# Redesigning a minibinder for an Oscillospiraceae phosphoesterase

The target is a phosphoesterase from Oscillospiraceae: MRIVVISDTHGNSYALESVIMRNTDADWIIHLGDGERELDNFILSHQRMAPKIIHVAGNCDFDSLSDDYFVLPLIGHKLLATHGHLYGVGCSLDKLKALAAANECDIILFGHTHERYQSFEDGFYIMNPGSASIPRDGAKPSFGHIDITPEGDVVTNIVNV

The starting binder, our first parent, is: MSRKEYIAELFVKNYLRLLRARFRQILREARERGGSLEDAVRRMEEVTKEIVRELVRTIRENV

Computed backbone of the complex, before any changes:
């Protein structure tokens, strides 16, 4: 199983389209927020992909249809996805870990900081794919993969746009 | 909530996103072309039927 993760596209329709169209065979595509306008435009142009594209509301997504977080049940795992701006991710991951624990999730995805993050800590697989448009960590624009192997292993990767 | 219920709810949310995007497109085109409200409403009705059919099919096949 493959999940593609993109975040913080901030109006960059080219980056959004490039990432998704390189990964059309993914089981799920998750947009972590701050890009709802260009995501909606992409969906209008690629309507058959709509059922596998999930979005959470970022701090820049005004009048969003999206929830602040969602839970995606996987075989042997549960995934929490949020933009993170409501959970203080600029300061610590404690609130995010508490939310994940309350929802029985072992995989945590967040955005907002525009900084790549990849860790296994406190029993959680944690990833921020960075910004596909305007990174703040001195790295290139990026997105993420999550692969669930047949053995049930979680493999995360961050990839340049 | 069960795994099947979570997945079905995600499909509902994803198709609602598509529906809103289609309605906004219909309203924008009507405004730009000066088309009748009746034509816009008819197009919305057609899109609603299409999307509901696709949502039900998707849930049946994947949940």
């Amino acid at each position: 199983m493959r999940i593609v993760v993109i975040s913080d596209t901030h109006g960059n329709s080219y980056a959004l389209e490039s990432v998704i169209m390189r990964n059309t065979d993914a089981d799920w595509i998750i947009h972590l927020g701050d890009g709802e306008r260009e995501l909606d435009n992409f969906i209008l142009s690629h309507q058959r992909m709509a059922p596998k594209i999930i979005h959470v509301a970022g701090n820049c997504d005004f009048d969003s249809l999206s929830d602040d977080y969602f839970v995606l049940p996987l075989i042997g795992h549960k995934l929490l996805a949020t933009h993170g701006h409501l959970y203080g991710v600029g300061c610590s991951l404690d609130k995010l870990k508490a939310l994940a624990a309350a929802n029985e999730c072992d995989i945590i995805l967040f955005g907002h900081t525009h900084e790549r993050y990849q860790s296994f800590e406190d029993g959680f697989y944690i990833m921020n794919p960075g910004s596909a448009s305007i990174p703040r960590d001195g790295a290139k624009p990026s997105f993420g993969h999550i692969d669930i192997t047949p053995e049930g292993d979680v493999v995360t990767n961050i990839v340049n746009v | 909530m069960s795994r099947k219920e979570y997945i079905a709810e995600l499909f509902v949310k994803n198709y609602l996103r598509l529906l809103r995007a289609r309605f906004r497109q219909i309203l924008r085109e009507a405004r730009e072309r000066g088309g009748s409200l009746e034509d816009a409403v008819r197009r919305m009705e057609e899109v609603t039927k299409e999307i509901v059919r696709e949502l039900v099919r998707t849930i049946r096949e994947n949940v």

All structures and outcomes here are computed predictions of the binding interface, not measurements.

## Leucine 16 to valine and leucine 18 to valine

Problem: In the binder's first helix, Leu16 grazes target Leu65, while Leu18 rests against target Ile43, Gln47 and Ala50. What happens when both become valine?

Solution: Predicted affinity falls sharply. The binder shifts, Val18 meets target Asp40, Ile43 and Leu44, and binder Asn14 loses its hydrogen bond to the target's Pro51 backbone. Shorter, branched valine probably cannot reproduce Leu18's fit, though this design does not separate the changes.

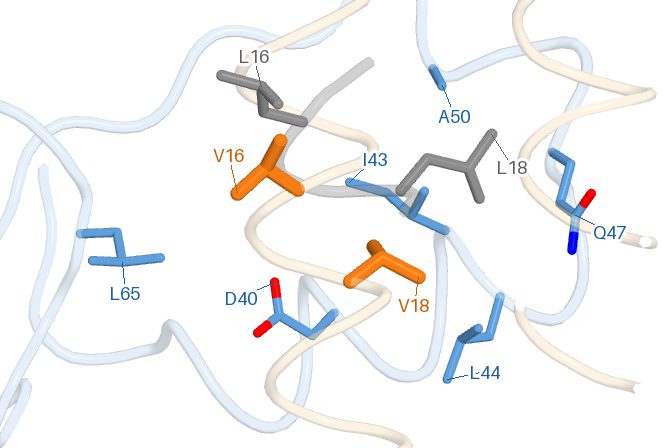
Leucines 16 and 18 to valine near target Ile43, Gln47 and Leu65, with old side chains gray, new ones orange and target residues blue. The close-ups each come from a single predicted structure, whose polar contacts are dashed; a bond that most other predictions lack is treated as absent in the text.

## Phenylalanine 11 to arginine

Problem: Binder Phe11 lies against target Trp28 and Pro51. How does a flexible, charged arginine fare there?

Solution: Predicted affinity is much lower, and no reliable binding pose emerges. This parent may depend on the ring's nonpolar packing.

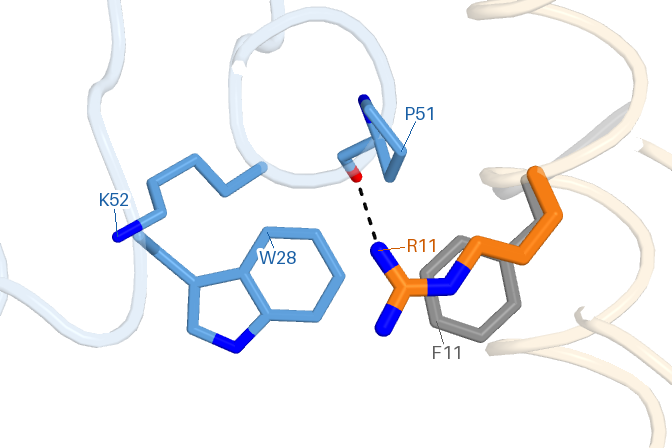
Phenylalanine 11 to arginine, beside target Trp28, Pro51 and Lys52.

## Tyrosine 6 to methionine

Problem: Early in the first helix, binder Tyr6 contacts Val71 and Pro73 on a target strand. What does methionine do here?

Solution: Predicted affinity rises, and this design becomes the parent. Met6 touches the same two residues, so the contacts alone do not explain the gain. A flexible, nonpolar chain may mold to them more comfortably.

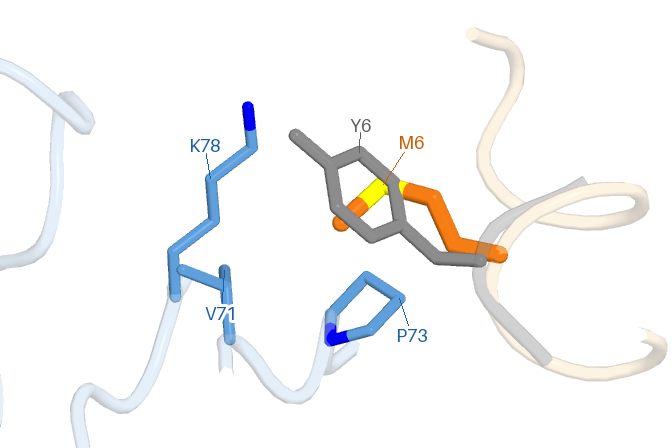
Tyrosine 6 to methionine, beside target Val71 and Pro73.

## Leucine 18 to phenylalanine

Problem: Binder Leu18 sits among the target's helical residues Ile43, Gln47 and Ala50. What follows from putting an aromatic ring there?

Solution: The change is predicted to diminish binding greatly. The binder's placement becomes uncertain, perhaps because the ring is too bulky for this spot.

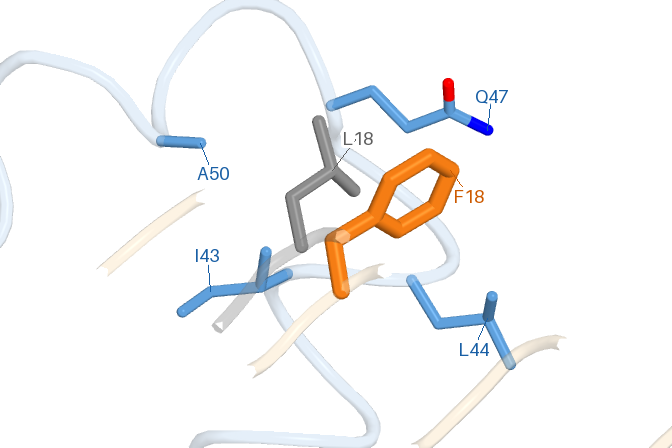
Leucine 18 to phenylalanine, near target Ile43, Gln47 and Ala50.

## Leucine 10 to methionine and asparagine 14 to tryptophan

Problem: Binder Leu10 touches target Ile54 and Phe70, while Asn14 hydrogen bonds to the target backbone at Pro51 and Ile53. How do methionine and tryptophan compare?

Solution: Predicted affinity falls steeply, with no dependable pose. Tryptophan probably cannot mimic the small amide's backbone bonds, although Met10 could also contribute.

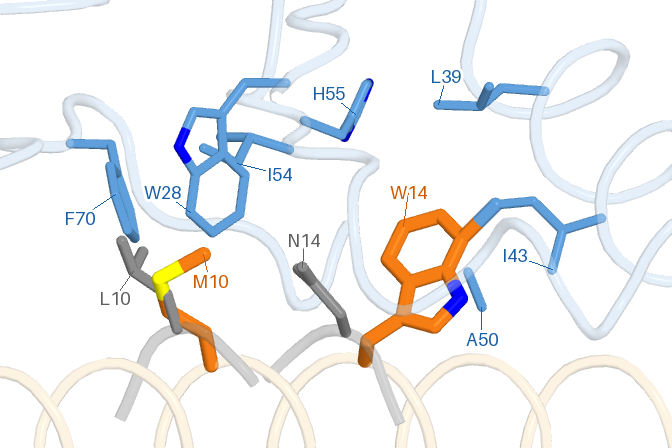
Leucine 10 to methionine and asparagine 14 to tryptophan, near target Ala50, Ile54 and Phe70.

## Asparagine 14 to proline and leucine 16 to methionine

Problem: Binder Asn14 bonds to the target backbone, whereas Leu16 only brushes target Leu65. What do proline and methionine bring?

Solution: Predicted affinity is far lower. Pro14 still touches target Pro51 but makes neither hydrogen bond, and Met16 finds no lasting partner. Binder Arg3 and Ile7 also lose target Pro73. Proline cannot donate a hydrogen bond and tends to kink helices, making it the likelier cause.

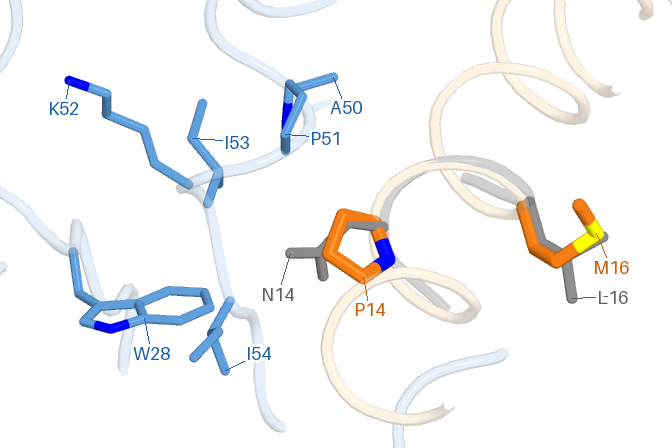
Asparagine 14 to proline and leucine 16 to methionine, with target Pro51 and Ile53.

## Tyrosine 15 to arginine and arginine 17 to histidine

Problem: Binder Tyr15 leans on target Pro51. Binder Arg17 forms salt bridges with target Glu36 and Asp40, hydrogen bonds to Ser66, and touches Ile43, His55 and Leu65. What happens when both change?

Solution: The pair is predicted to diminish binding severely, leaving the pose unresolved. Histidine, shorter and mostly neutral, is unlikely to maintain both salt bridges. Losing Tyr15's ring may add to the cost.

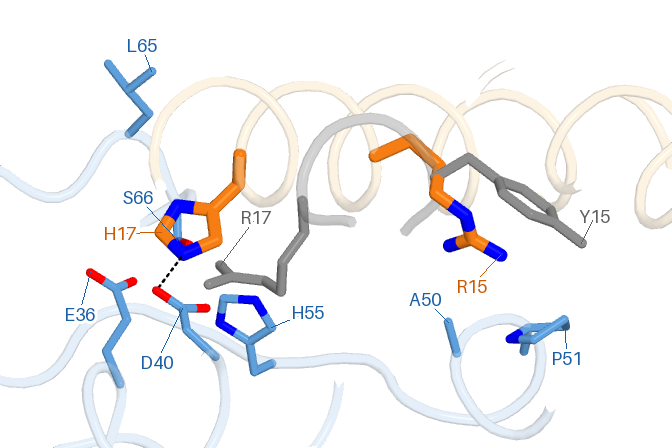
Tyrosine 15 to arginine and arginine 17 to histidine, near target Glu36, Asp40 and Pro51.

## Asparagine 14 to tyrosine

Problem: Binder Asn14 bonds to the backbone of target Pro51 and Ile53. Can tyrosine, which also forms hydrogen bonds, take its place?

Solution: Predicted affinity falls a long way, and the binder cannot be placed reliably. This single change suggests that sitting so near the target backbone calls for a compact amide.

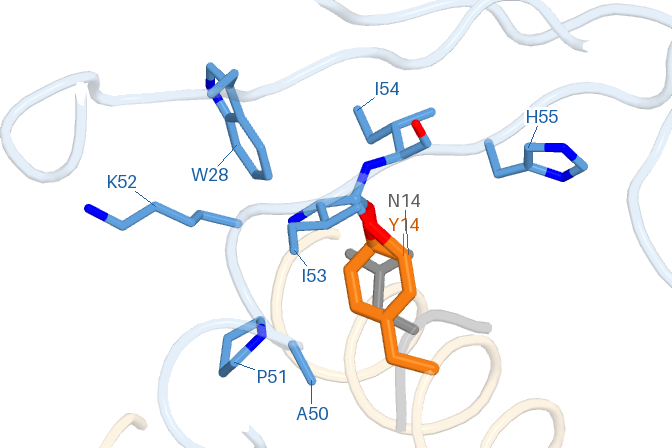
Asparagine 14 to tyrosine, near target Pro51, Lys52 and Ile53.

## Glutamine 25 to isoleucine

Problem: Farther along the first helix, binder Gln25 touches target Leu44. How does nonpolar isoleucine do beside that leucine?

Solution: Predicted affinity is lower. Ile25 keeps the contact, and binder Arg24 gains a salt bridge with target Asp40, so the contacts leave the decline unexplained.

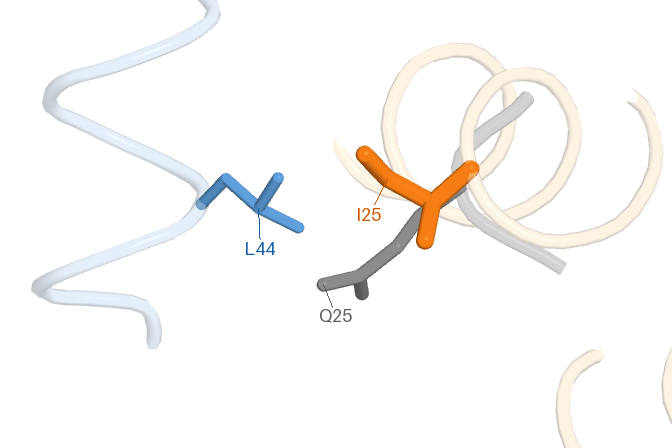
Glutamine 25 to isoleucine, beside target Leu44.

## Leucine 10 to serine and glutamine 25 to phenylalanine

Problem: Binder Leu10 covers target Ile54 and Phe70, and Gln25 meets target Leu44. What if the first shrinks and the second grows?

Solution: Predicted affinity falls heavily, and no clear pose remains. Small, polar serine probably leaves a hydrophobic patch uncovered, but Phe25's share of the loss is unknown.

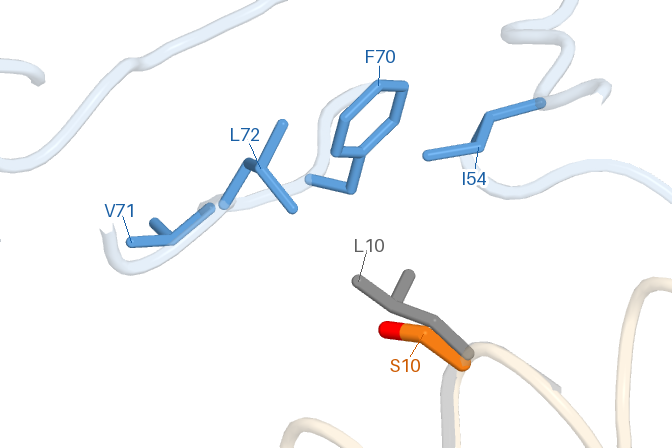
Leucine 10 to serine, overlaid on the parent's pose near target Ile54, Phe70 and Leu72.

## Leucine 16 to arginine and arginine 22 to glutamine

Problem: Binder Leu16 skims target Leu65, while Arg22 lies against target Leu44 and Gln47, hydrogen bonding to the latter. What does relocating the positive charge do?

Solution: Predicted affinity is essentially unchanged, and the parent stays. Arg16 bonds to the target's Leu65 backbone, while Gln22 keeps the Leu44 contact and Gln47 hydrogen bond but packs less. Small gains and losses may cancel.

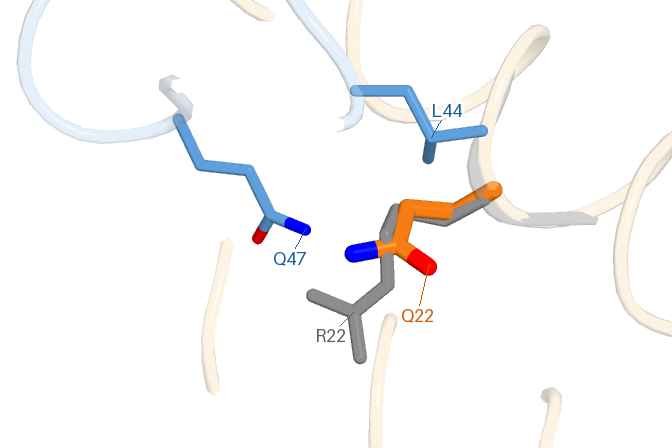
Arginine 22 to glutamine, beside target Leu44 and Gln47.

## Isoleucine 7 to valine and arginine 28 to methionine

Problem: Binder Ile7 rests on target Pro73, and Arg28 just reaches target Leu44. How do valine and methionine fare?

Solution: Predicted affinity is much lower. Val7 only grazes target Trp28, and Met28 has no consistent contact. Despite some new contacts elsewhere, binder Met6 loses target Val71. Trimming position 7 may loosen this end of the helix, though either change could be responsible.

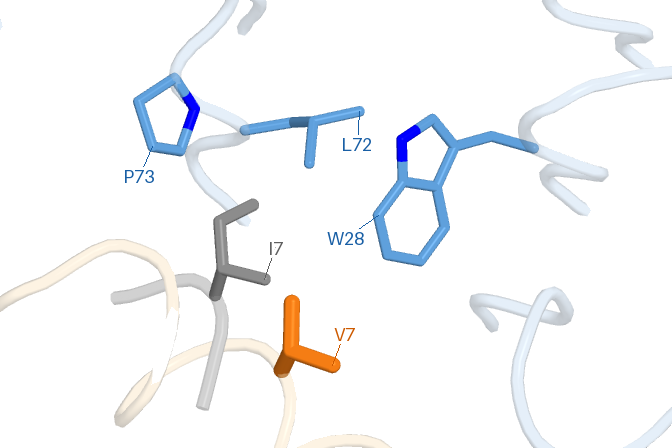
Isoleucine 7 to valine, near target Trp28, Leu72 and Pro73.

## Phenylalanine 11 to tyrosine and threonine 58 to leucine

Problem: Binder Phe11 contacts target Trp28 and Pro51, and Thr58, on the binder's second helix, brushes that proline. What comes of enlarging both?

Solution: Together they are predicted to diminish binding. Tyr11 keeps both partners and Leu58 settles against Pro51, while binder Arg20 loses a hydrogen bond to the target's Asp63 backbone. The local contacts offer no clear explanation.

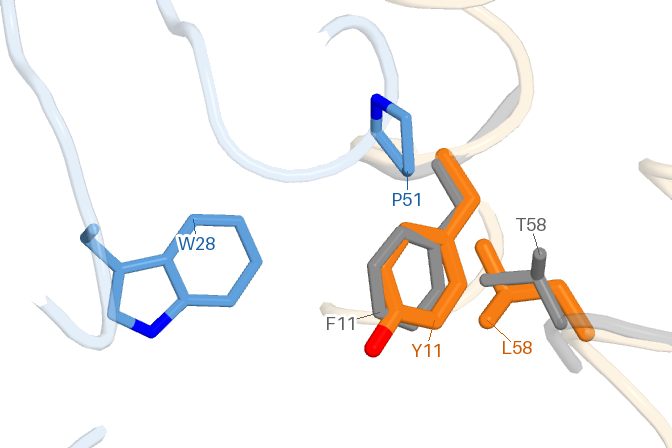
Phenylalanine 11 to tyrosine and threonine 58 to leucine, beside target Trp28 and Pro51.

## Leucine 18 to valine

Problem: Binder Leu18 touches target Ile43, Gln47 and Ala50. What does valine do as the only change?

Solution: Predicted affinity falls sharply. Val18 meets target Ile43 and Leu44, the binder shifts, and its Arg3 and Ile7 lose target Pro73. With both smaller valine and larger phenylalanine disfavored, leucine's size and shape appear to matter.

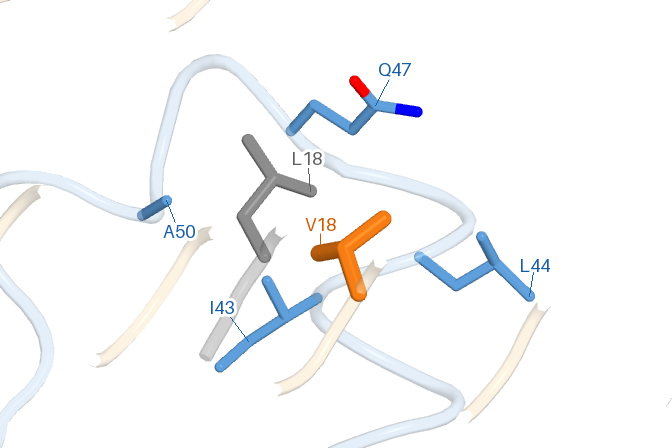
Leucine 18 to valine, near target Ile43, Leu44, Gln47 and Ala50.

## Phenylalanine 11 to arginine and alanine 21 to leucine

Problem: Binder Phe11 lies against target Trp28 and Pro51, and Ala21 touches target Leu44. How do arginine and leucine behave together?

Solution: The pair is predicted to boost binding, and this design becomes the parent, retaining Met6. Arg11 keeps both of the ring's partners and adds a hydrogen bond to the target's Pro51 backbone. Leu21 spreads across target Asp40, Ile43 and Leu44, as binder Arg17 and Leu18 give up Ile43. Binder Leu10 trades target Ile54 for Trp28 and Leu72.

Arg11 alone fares badly in the starting binder, so context seems important. Leu21, perhaps helped by Met6, may steady a pose in which arginine's carbon chain packs while its polar tip bonds. Neither new change can take sole credit.

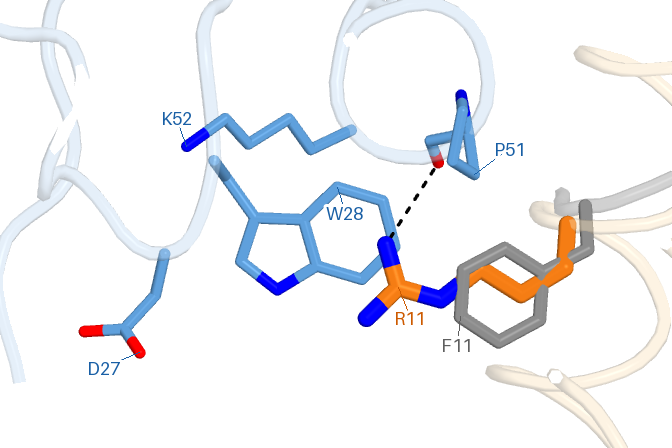
Phenylalanine 11 to arginine, near target Asp27, Trp28 and Pro51.

## Tyrosine 15 to methionine

Problem: Binder Tyr15 rests on target Pro51. What does exchanging this ring for methionine do?

Solution: Predicted affinity falls, although Met15 still touches the proline. Aromatic rings often stack well on proline, an interaction that methionine may not match.

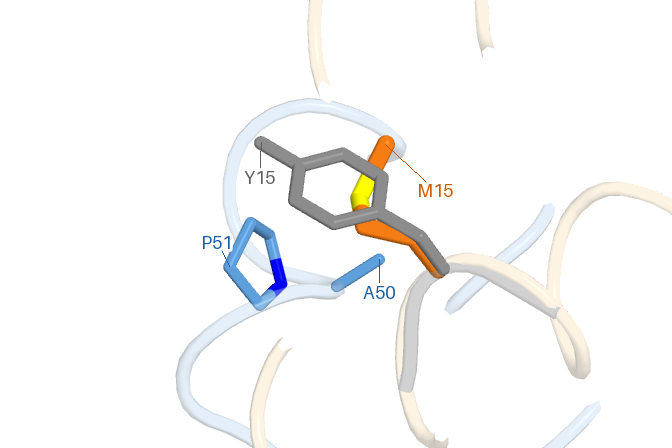
Tyrosine 15 to methionine, beside target Ala50 and Pro51.

## Isoleucine 7 to leucine and tyrosine 15 to methionine

Problem: In this parent, binder Ile7 contacts target Trp28 and Pro73, and Tyr15 contacts target Pro51. What happens when Leu7 accompanies Met15?

Solution: Predicted affinity is lower than the parent's. Both positions keep their partners, but binder Arg11 loses its bond to the target's Pro51 backbone. Met15 alone also brings a decline, so Leu7 evidently does not offset it.

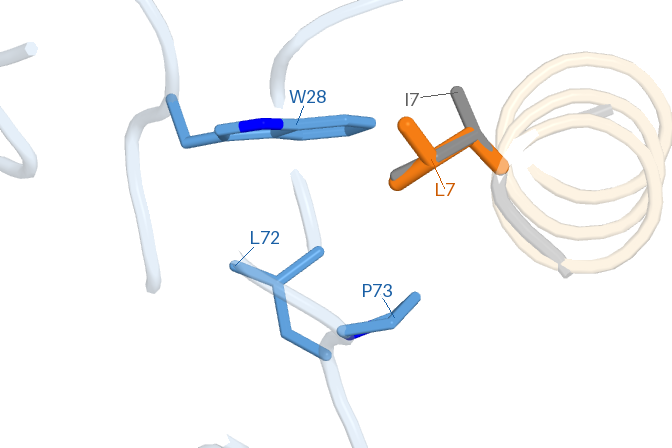
Isoleucine 7 to leucine, near target Trp28, Leu72 and Pro73.

## The resulting binder

The best design overall is: MSRKEMIAELRVKNYLRLLRLRFRQILREARERGGSLEDAVRRMEEVTKEIVRELVRTIRENV

It carries tyrosine 6 to methionine, phenylalanine 11 to arginine and alanine 21 to leucine. Its predicted affinity is far higher than the starting binder's, and its interface is modelled with confidence.

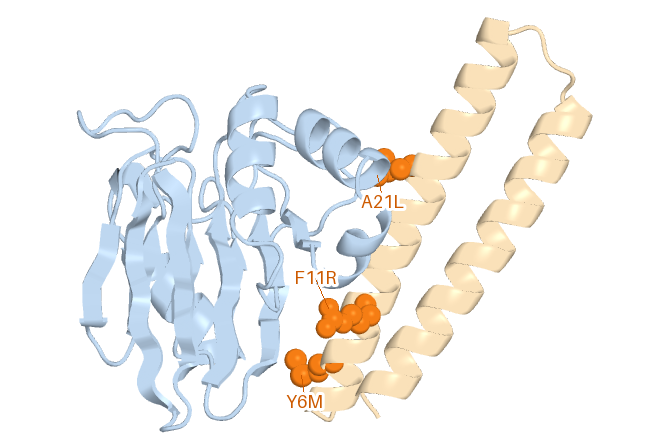
The whole complex, with the target pale blue, the binder pale orange and side chains that differ from the start as orange spheres.

## What this target wants

The predictions favor a binder whose first helix carries the interface. Nonpolar side chains at binder positions 6, 7 and 10 cover the target strands around Trp28 and Val71 to Pro73, with methionine preferred to tyrosine at 6. Leucines at 18 and 21 cover the target's helical surface around Ile43, Leu44 and Gln47.

Between these patches, the favored binder keeps a compact Asn14 for backbone hydrogen bonds and an aromatic Tyr15 against target Pro51. Its long, positive Arg17 pairs with target Glu36 and Asp40, and its Lys13 with target Asp67. Binder Arg11 is favored alongside Met6 and Leu21, but not alone, while positions 16 and 22 appear to allow some variation.

The predictions argue against a bulky ring at 14, valine or phenylalanine at 18, methionine at 15 and isoleucine at 25. Paired changes warn, less conclusively, against proline at 14 and shorter side chains at 7, 10 or 17.